The target is a winged helix-turn-helix domain-containing protein from Serratia fonticola.

Target sequence: MEYIFNDSVIFKENEGLRYKNQSHAAIKLSVLQSGLLAEIIKAQSEPIHRDVLLDRVWERNSYPPSNSSLNHNVAFLRKSLKELGINDAIIAVHRLGFKLGGGG

Starting binder sequence: SARELAFKLFQALDEAKRKGRLSKKLRDEFDGLLDVQVEIYEAIEEGRFQRFTPEEQRVFDKVQAGADDLSEAELQVIVAFFAKIKRAIQ

Every structure and every change in binding described here is predicted by computation, not measured.

Problem: Binder Q37 lies in helix 2. What does shortening it with Q37N do?

Solution: Predicted binding is much weaker. Q37 rests against target S68 and N71 and hydrogen-bonds to both, including the S68 backbone. With N37, the model cannot place the binder reliably. Asparagine keeps the amide but is one carbon shorter, so reach probably matters.

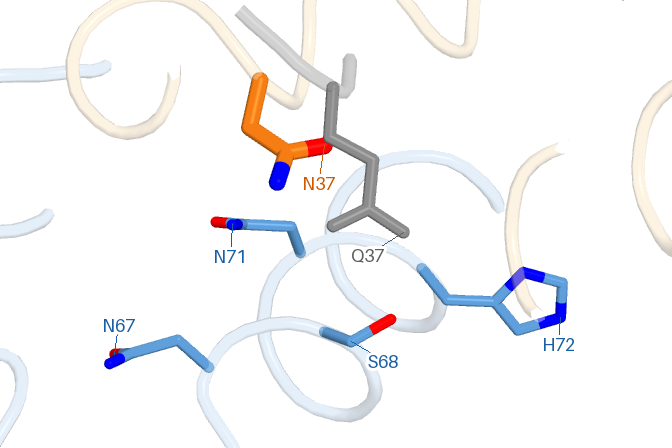
Binder edit Q37N beside target N67, S68, N71 and H72, with the old side chain gray, the new one orange and target residues blue. Here and below, any dashes link polar atoms that lie close in one sampled model; the text follows the consensus of the predictions, so the two can differ.

Problem: What happens with Q37R, together with D14L in binder helix 1?

Solution: The design underperforms badly in silico, and its position on the target is uncertain. Leucine cannot make the hydrogen bond from D14 to target S66, while arginine replaces a neutral amide with a longer, charged group beside target S68 and N71. Either edit could be responsible.

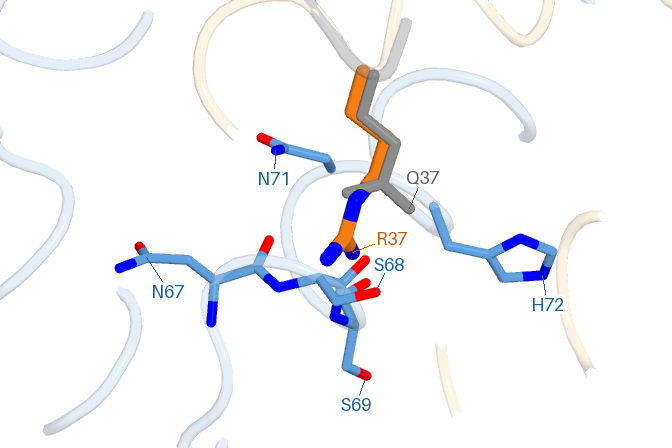
Q37R, laid onto the earlier design's pose, near target N67, S68, S69, N71 and H72.

Problem: How does the binder fare with Q11A in helix 1 and Q37M?

Solution: It is expected to be a weaker binder, and no dependable arrangement emerges. Binder Q11 only grazes target S68. Methionine is close to glutamine in size but lacks its amide, so the loss of Q37's hydrogen bonds is a plausible cause, although Q11A may contribute.

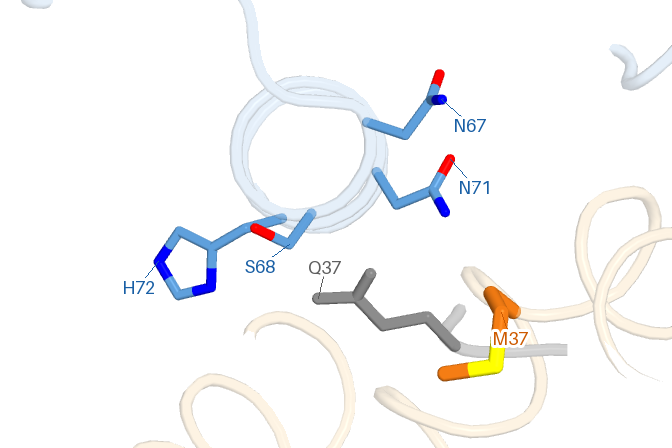
Q37M with target N67, S68, N71 and H72.

Problem: Farther along binder helix 2, what is the effect of E45S?

Solution: Predicted binding is weaker. E45 lies against target K79 and forms a salt bridge with it, whereas the serine design has no well-defined docking position. Serine is both short and uncharged, so the loss could reflect missing surface contact as well as missing charge.

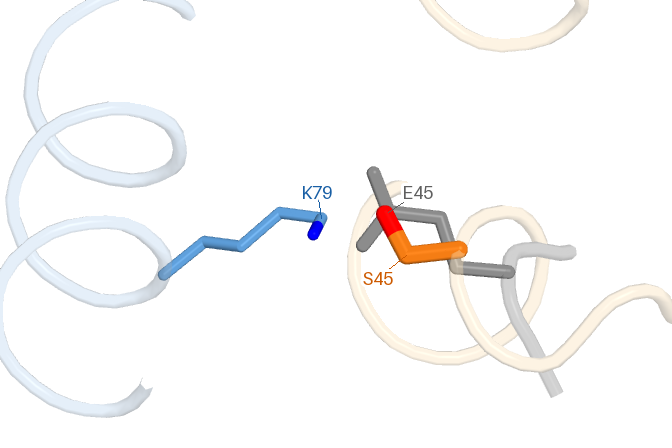
E45S next to target K79.

Problem: Two binder aromatics meet target H72. What follows from F7R and Y41W?

Solution: Predicted binding drops sharply. F7 leans on the histidine from helix 1, while Y41 in helix 2 hydrogen-bonds to it and covers both it and target A75. The edited binder cannot be located with confidence. A new charge at 7, a bulkier ring at 41, or both may disturb this fit.

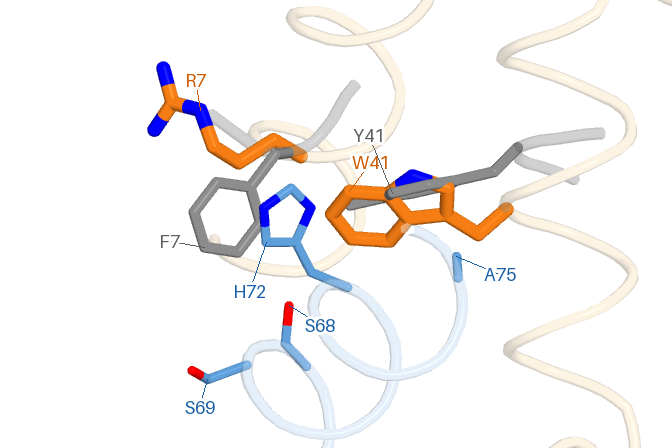
Y41W and F7R around target S68, S69, H72 and A75.

Problem: What does one extra carbon do in binder helix 2, through V38I?

Solution: The design outperforms the start by a wide margin in silico. V38 touches target N71 and A75. I38 keeps both and also reaches V74 on the same target helix and F98 on a strand. The larger side chain probably fills this mostly nonpolar patch more fully. V38I is carried forward in the best design so far.

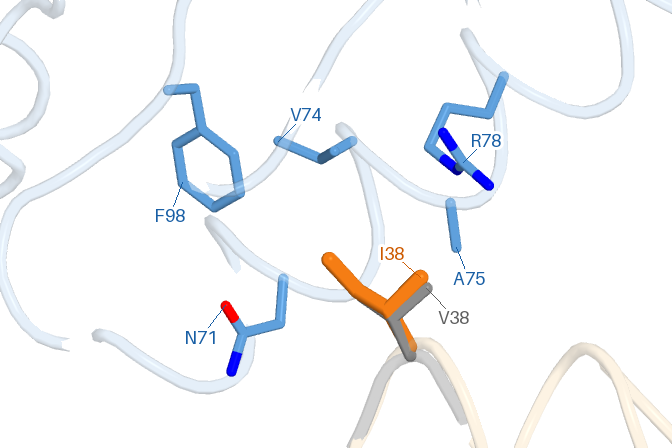
V38I among target N71, V74, A75, R78 and F98.

Problem: What if binder positions 38 and 41 both become valine, with I38V and Y41V?

Solution: This is expected to be a much weaker binder than the best design so far, and its placement is unresolved. I38V undoes the previous gain, and Y41V removes the ring and hydroxyl that meet target H72. Since the start docks with V38, the smaller residue at 41 probably adds to the damage.

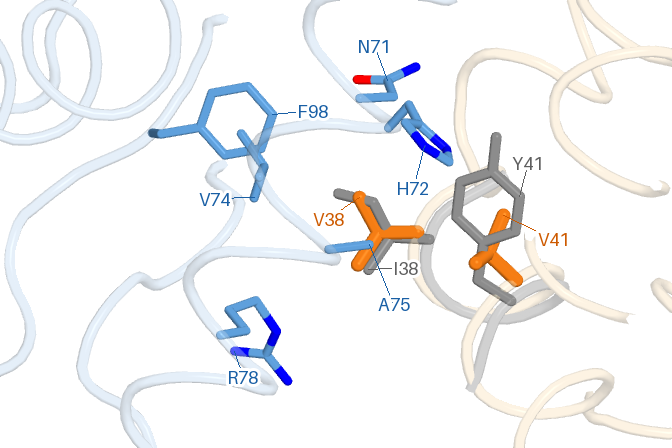
I38V and Y41V facing target N71, H72, V74, A75, R78 and F98.

Problem: Does lengthening an acid in binder helix 2, with D35E, make a difference?

Solution: Predicted binding is about the same. In the best design so far, D35 forms a salt bridge with target R95, while E35 has no lasting contact with the target. That bridge appears to contribute little, and D35 stays.

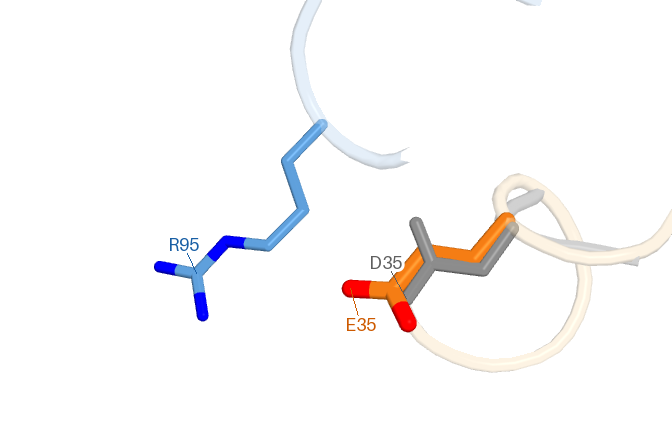
D35E near target R95.

Problem: How do the binder edits F7Y and Y41R perform?

Solution: They underperform heavily in silico, leaving no trustworthy model of the complex. F7Y adds a hydroxyl to a ring that touches target H72, and Y41R exchanges the ring over H72 and A75 for a flexible, positive chain. Losing Y41 is a likely cause, but its effect cannot be separated from that of F7Y.

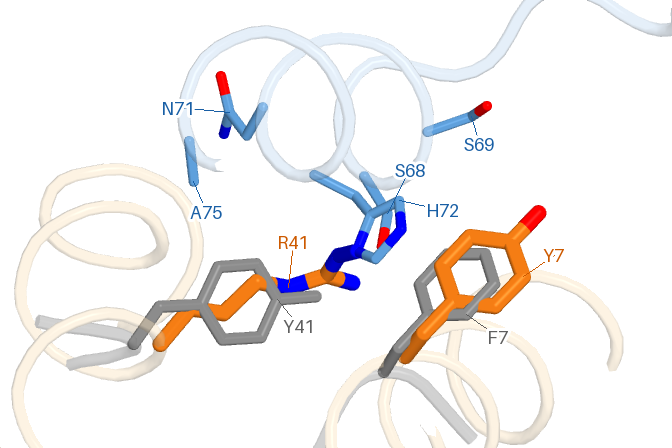
Y41R and F7Y with target S68, S69, N71, H72 and A75.

Problem: What comes of neutralizing two binder charges, with R18Q in helix 1 and E42Q in helix 2?

Solution: The result is expected to be a weaker binder. Position 18 merely brushes the target, at P64 before and P65 after. E42 has a salt bridge with target R78, which Q42 scarcely reaches. Binder D14 also loses contact with target S68. The missing bridge is the likeliest explanation, though it is not tested alone.

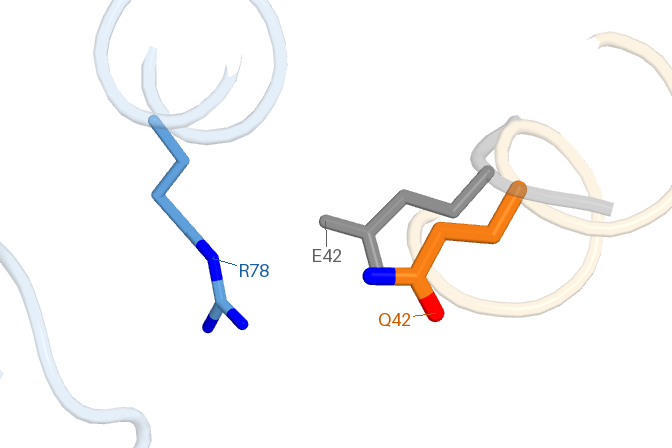
E42Q beside target R78.

Problem: What happens when both binder glutamates facing target R78 and K79 change, through E42D and E45Q?

Solution: Predicted binding is far weaker. D42 keeps the negative charge but makes no stable target contact, presumably because it is too short for R78. Q45 still lies along K79 but cannot form a salt bridge. Both ion pairs disappear together, so the share of each is unknown.

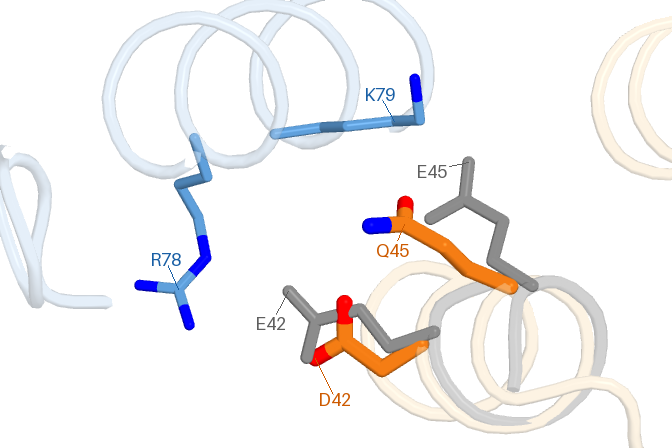
E45Q and E42D opposite target R78 and K79.

Problem: What is the effect of R3M and D14T, both in binder helix 1?

Solution: The design performs about equally in silico, and neither edit is kept. R3 touches target F76 but sits near the like charge of K79. M3 removes that charge and contacts target H72, A75, F76 and K79. T14, however, gives up the hydrogen bond to target S66 and hardly meets S68. Elsewhere, binder F7 gains target S69 and binder I38 loses target A75. The gains and losses may cancel.

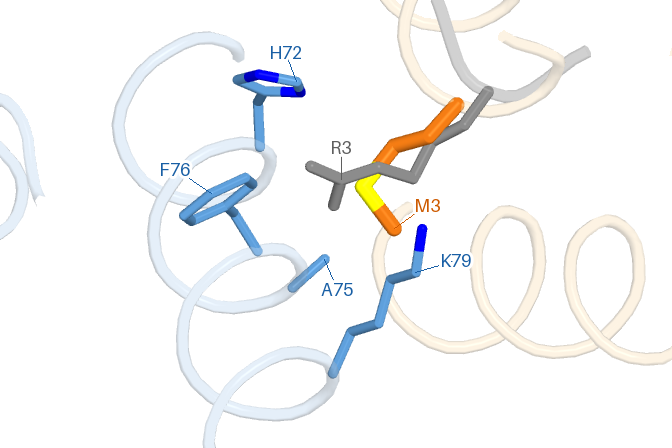
R3M against target H72, A75, F76 and K79.

Problem: How does the binder respond to Q37H combined with I38V?

Solution: It is expected to be a far weaker binder. H37 keeps a hydrogen bond and contact with target N71 but loses S68. Binder L34 also loses S68 and its backbone hydrogen bond to N71, while binder R3, F7 and D14 adjust their contacts around target S68 and H72. V38 here touches the same four target residues as I38, so contacts alone do not explain isoleucine's advantage. The reversion and the thinner polar network may both count.

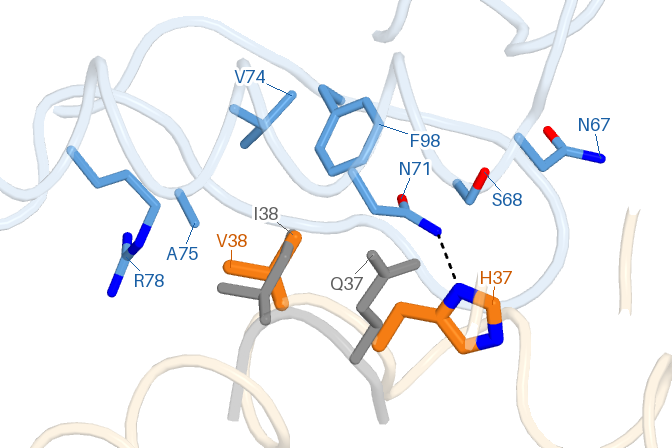
I38V and Q37H with target N67, S68, N71, V74, A75, R78 and F98.

Problem: What do F7L in binder helix 1 and E45F in helix 2 do together?

Solution: Predicted binding is stronger, and the binder shifts on the target. L7 contacts target S68 and S69 as well as H72. F45 gives up the salt bridge but spreads over target H72, A75, F76 and K79. Binder D14 switches its hydrogen bond from target S66 to S68, Y41 bonds to the S68 backbone, and R3 gains a backbone hydrogen bond with H72, while binder D14 and L34 nestle less closely against S68. Broader nonpolar coverage plausibly outweighs the lost ion pair, though neither edit can be credited alone. Both join the best design so far.

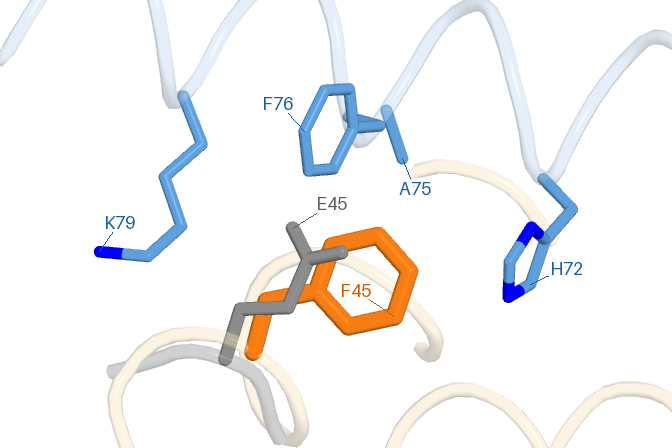
E45F, with the old binder laid onto the new pose, beside target H72, A75, F76 and K79.

Problem: What happens when the binder takes on two acids, I38D and Y41E?

Solution: The design underperforms severely in silico and finds no convincing position. I38 had covered target N71, A75 and F98. Y41 had covered N71, H72 and A75 and bonded to the S68 backbone. Burying carboxylates on this largely uncharged surface is probably costly, even with target R78 and K79 nearby.

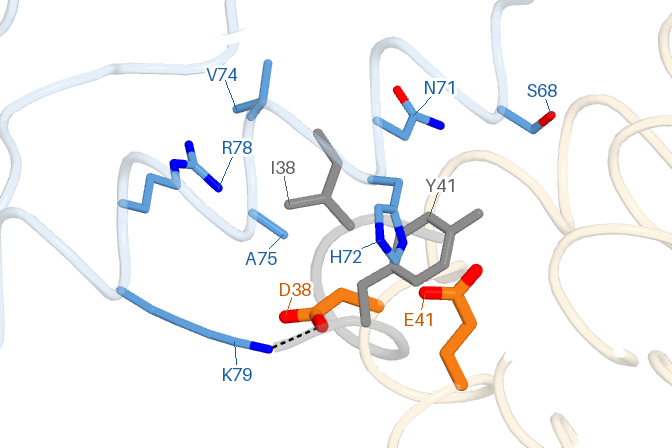
I38D and Y41E facing target S68, N71, H72, V74, A75, R78 and K79.

Problem: What results from removing two arginines in binder helix 1, with R3E and R18A?

Solution: This design outperforms the best design so far in silico, and both edits are kept. E3 retains the backbone hydrogen bond with target H72 but loses R3's contact with F76. Position 18 has no persistent contact before or after. The contacts do not explain the gain, although a less positive binder may better suit a surface bearing target R78 and K79.

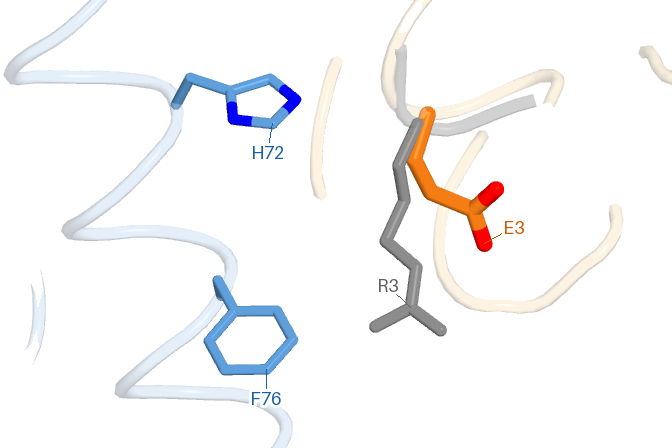
R3E near target H72 and F76.

That design is the best overall. It carries R3E, F7L, R18A, V38I and E45F, has a confidently modelled interface, and is expected to be a much stronger binder than the start.

Final binder sequence: SAEELALKLFQALDEAKAKGRLSKKLRDEFDGLLDVQIEIYEAIFEGRFQRFTPEEQRVFDKVQAGADDLSEAELQVIVAFFAKIKRAIQ

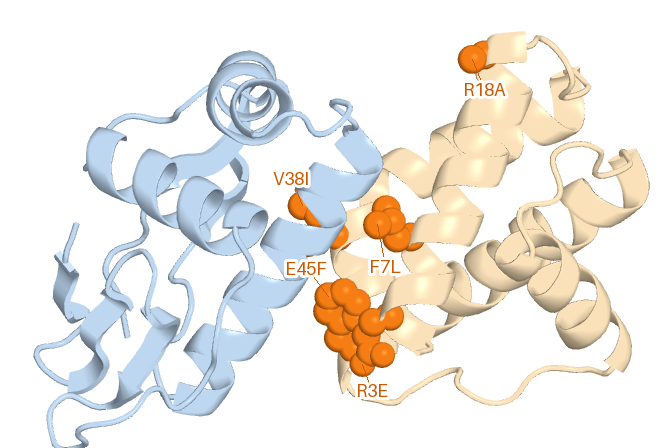
The final complex, with the target pale blue, the binder pale orange and side chains that differ from the start as orange spheres.

The predictions favor a binder whose helix 2 follows the target's helical surface from S68 to K79. Position 37 needs the length and amide of glutamine to hydrogen-bond with target S68 and N71. Position 38 prefers isoleucine to valine, reaching toward target F98, the clearest gain from a single edit. Y41 covers target N71, H72 and A75, and every design replacing it fares much worse in silico, though always with a second edit. Position 42 appears to want glutamate, long and charged enough to pair with target R78. At 45, phenylalanine across target H72, A75, F76 and K79 does well alongside leucine at 7.

Binder helix 1 supports this core, with L7 against target S68, S69 and H72, D14 bonded to S68, and E3 making a backbone bond with H72. The predictions argue against shortening 37, putting serine at 45, placing acids at 38 and 41, and giving up the salt bridge to target R78. The one to target R95 appears dispensable.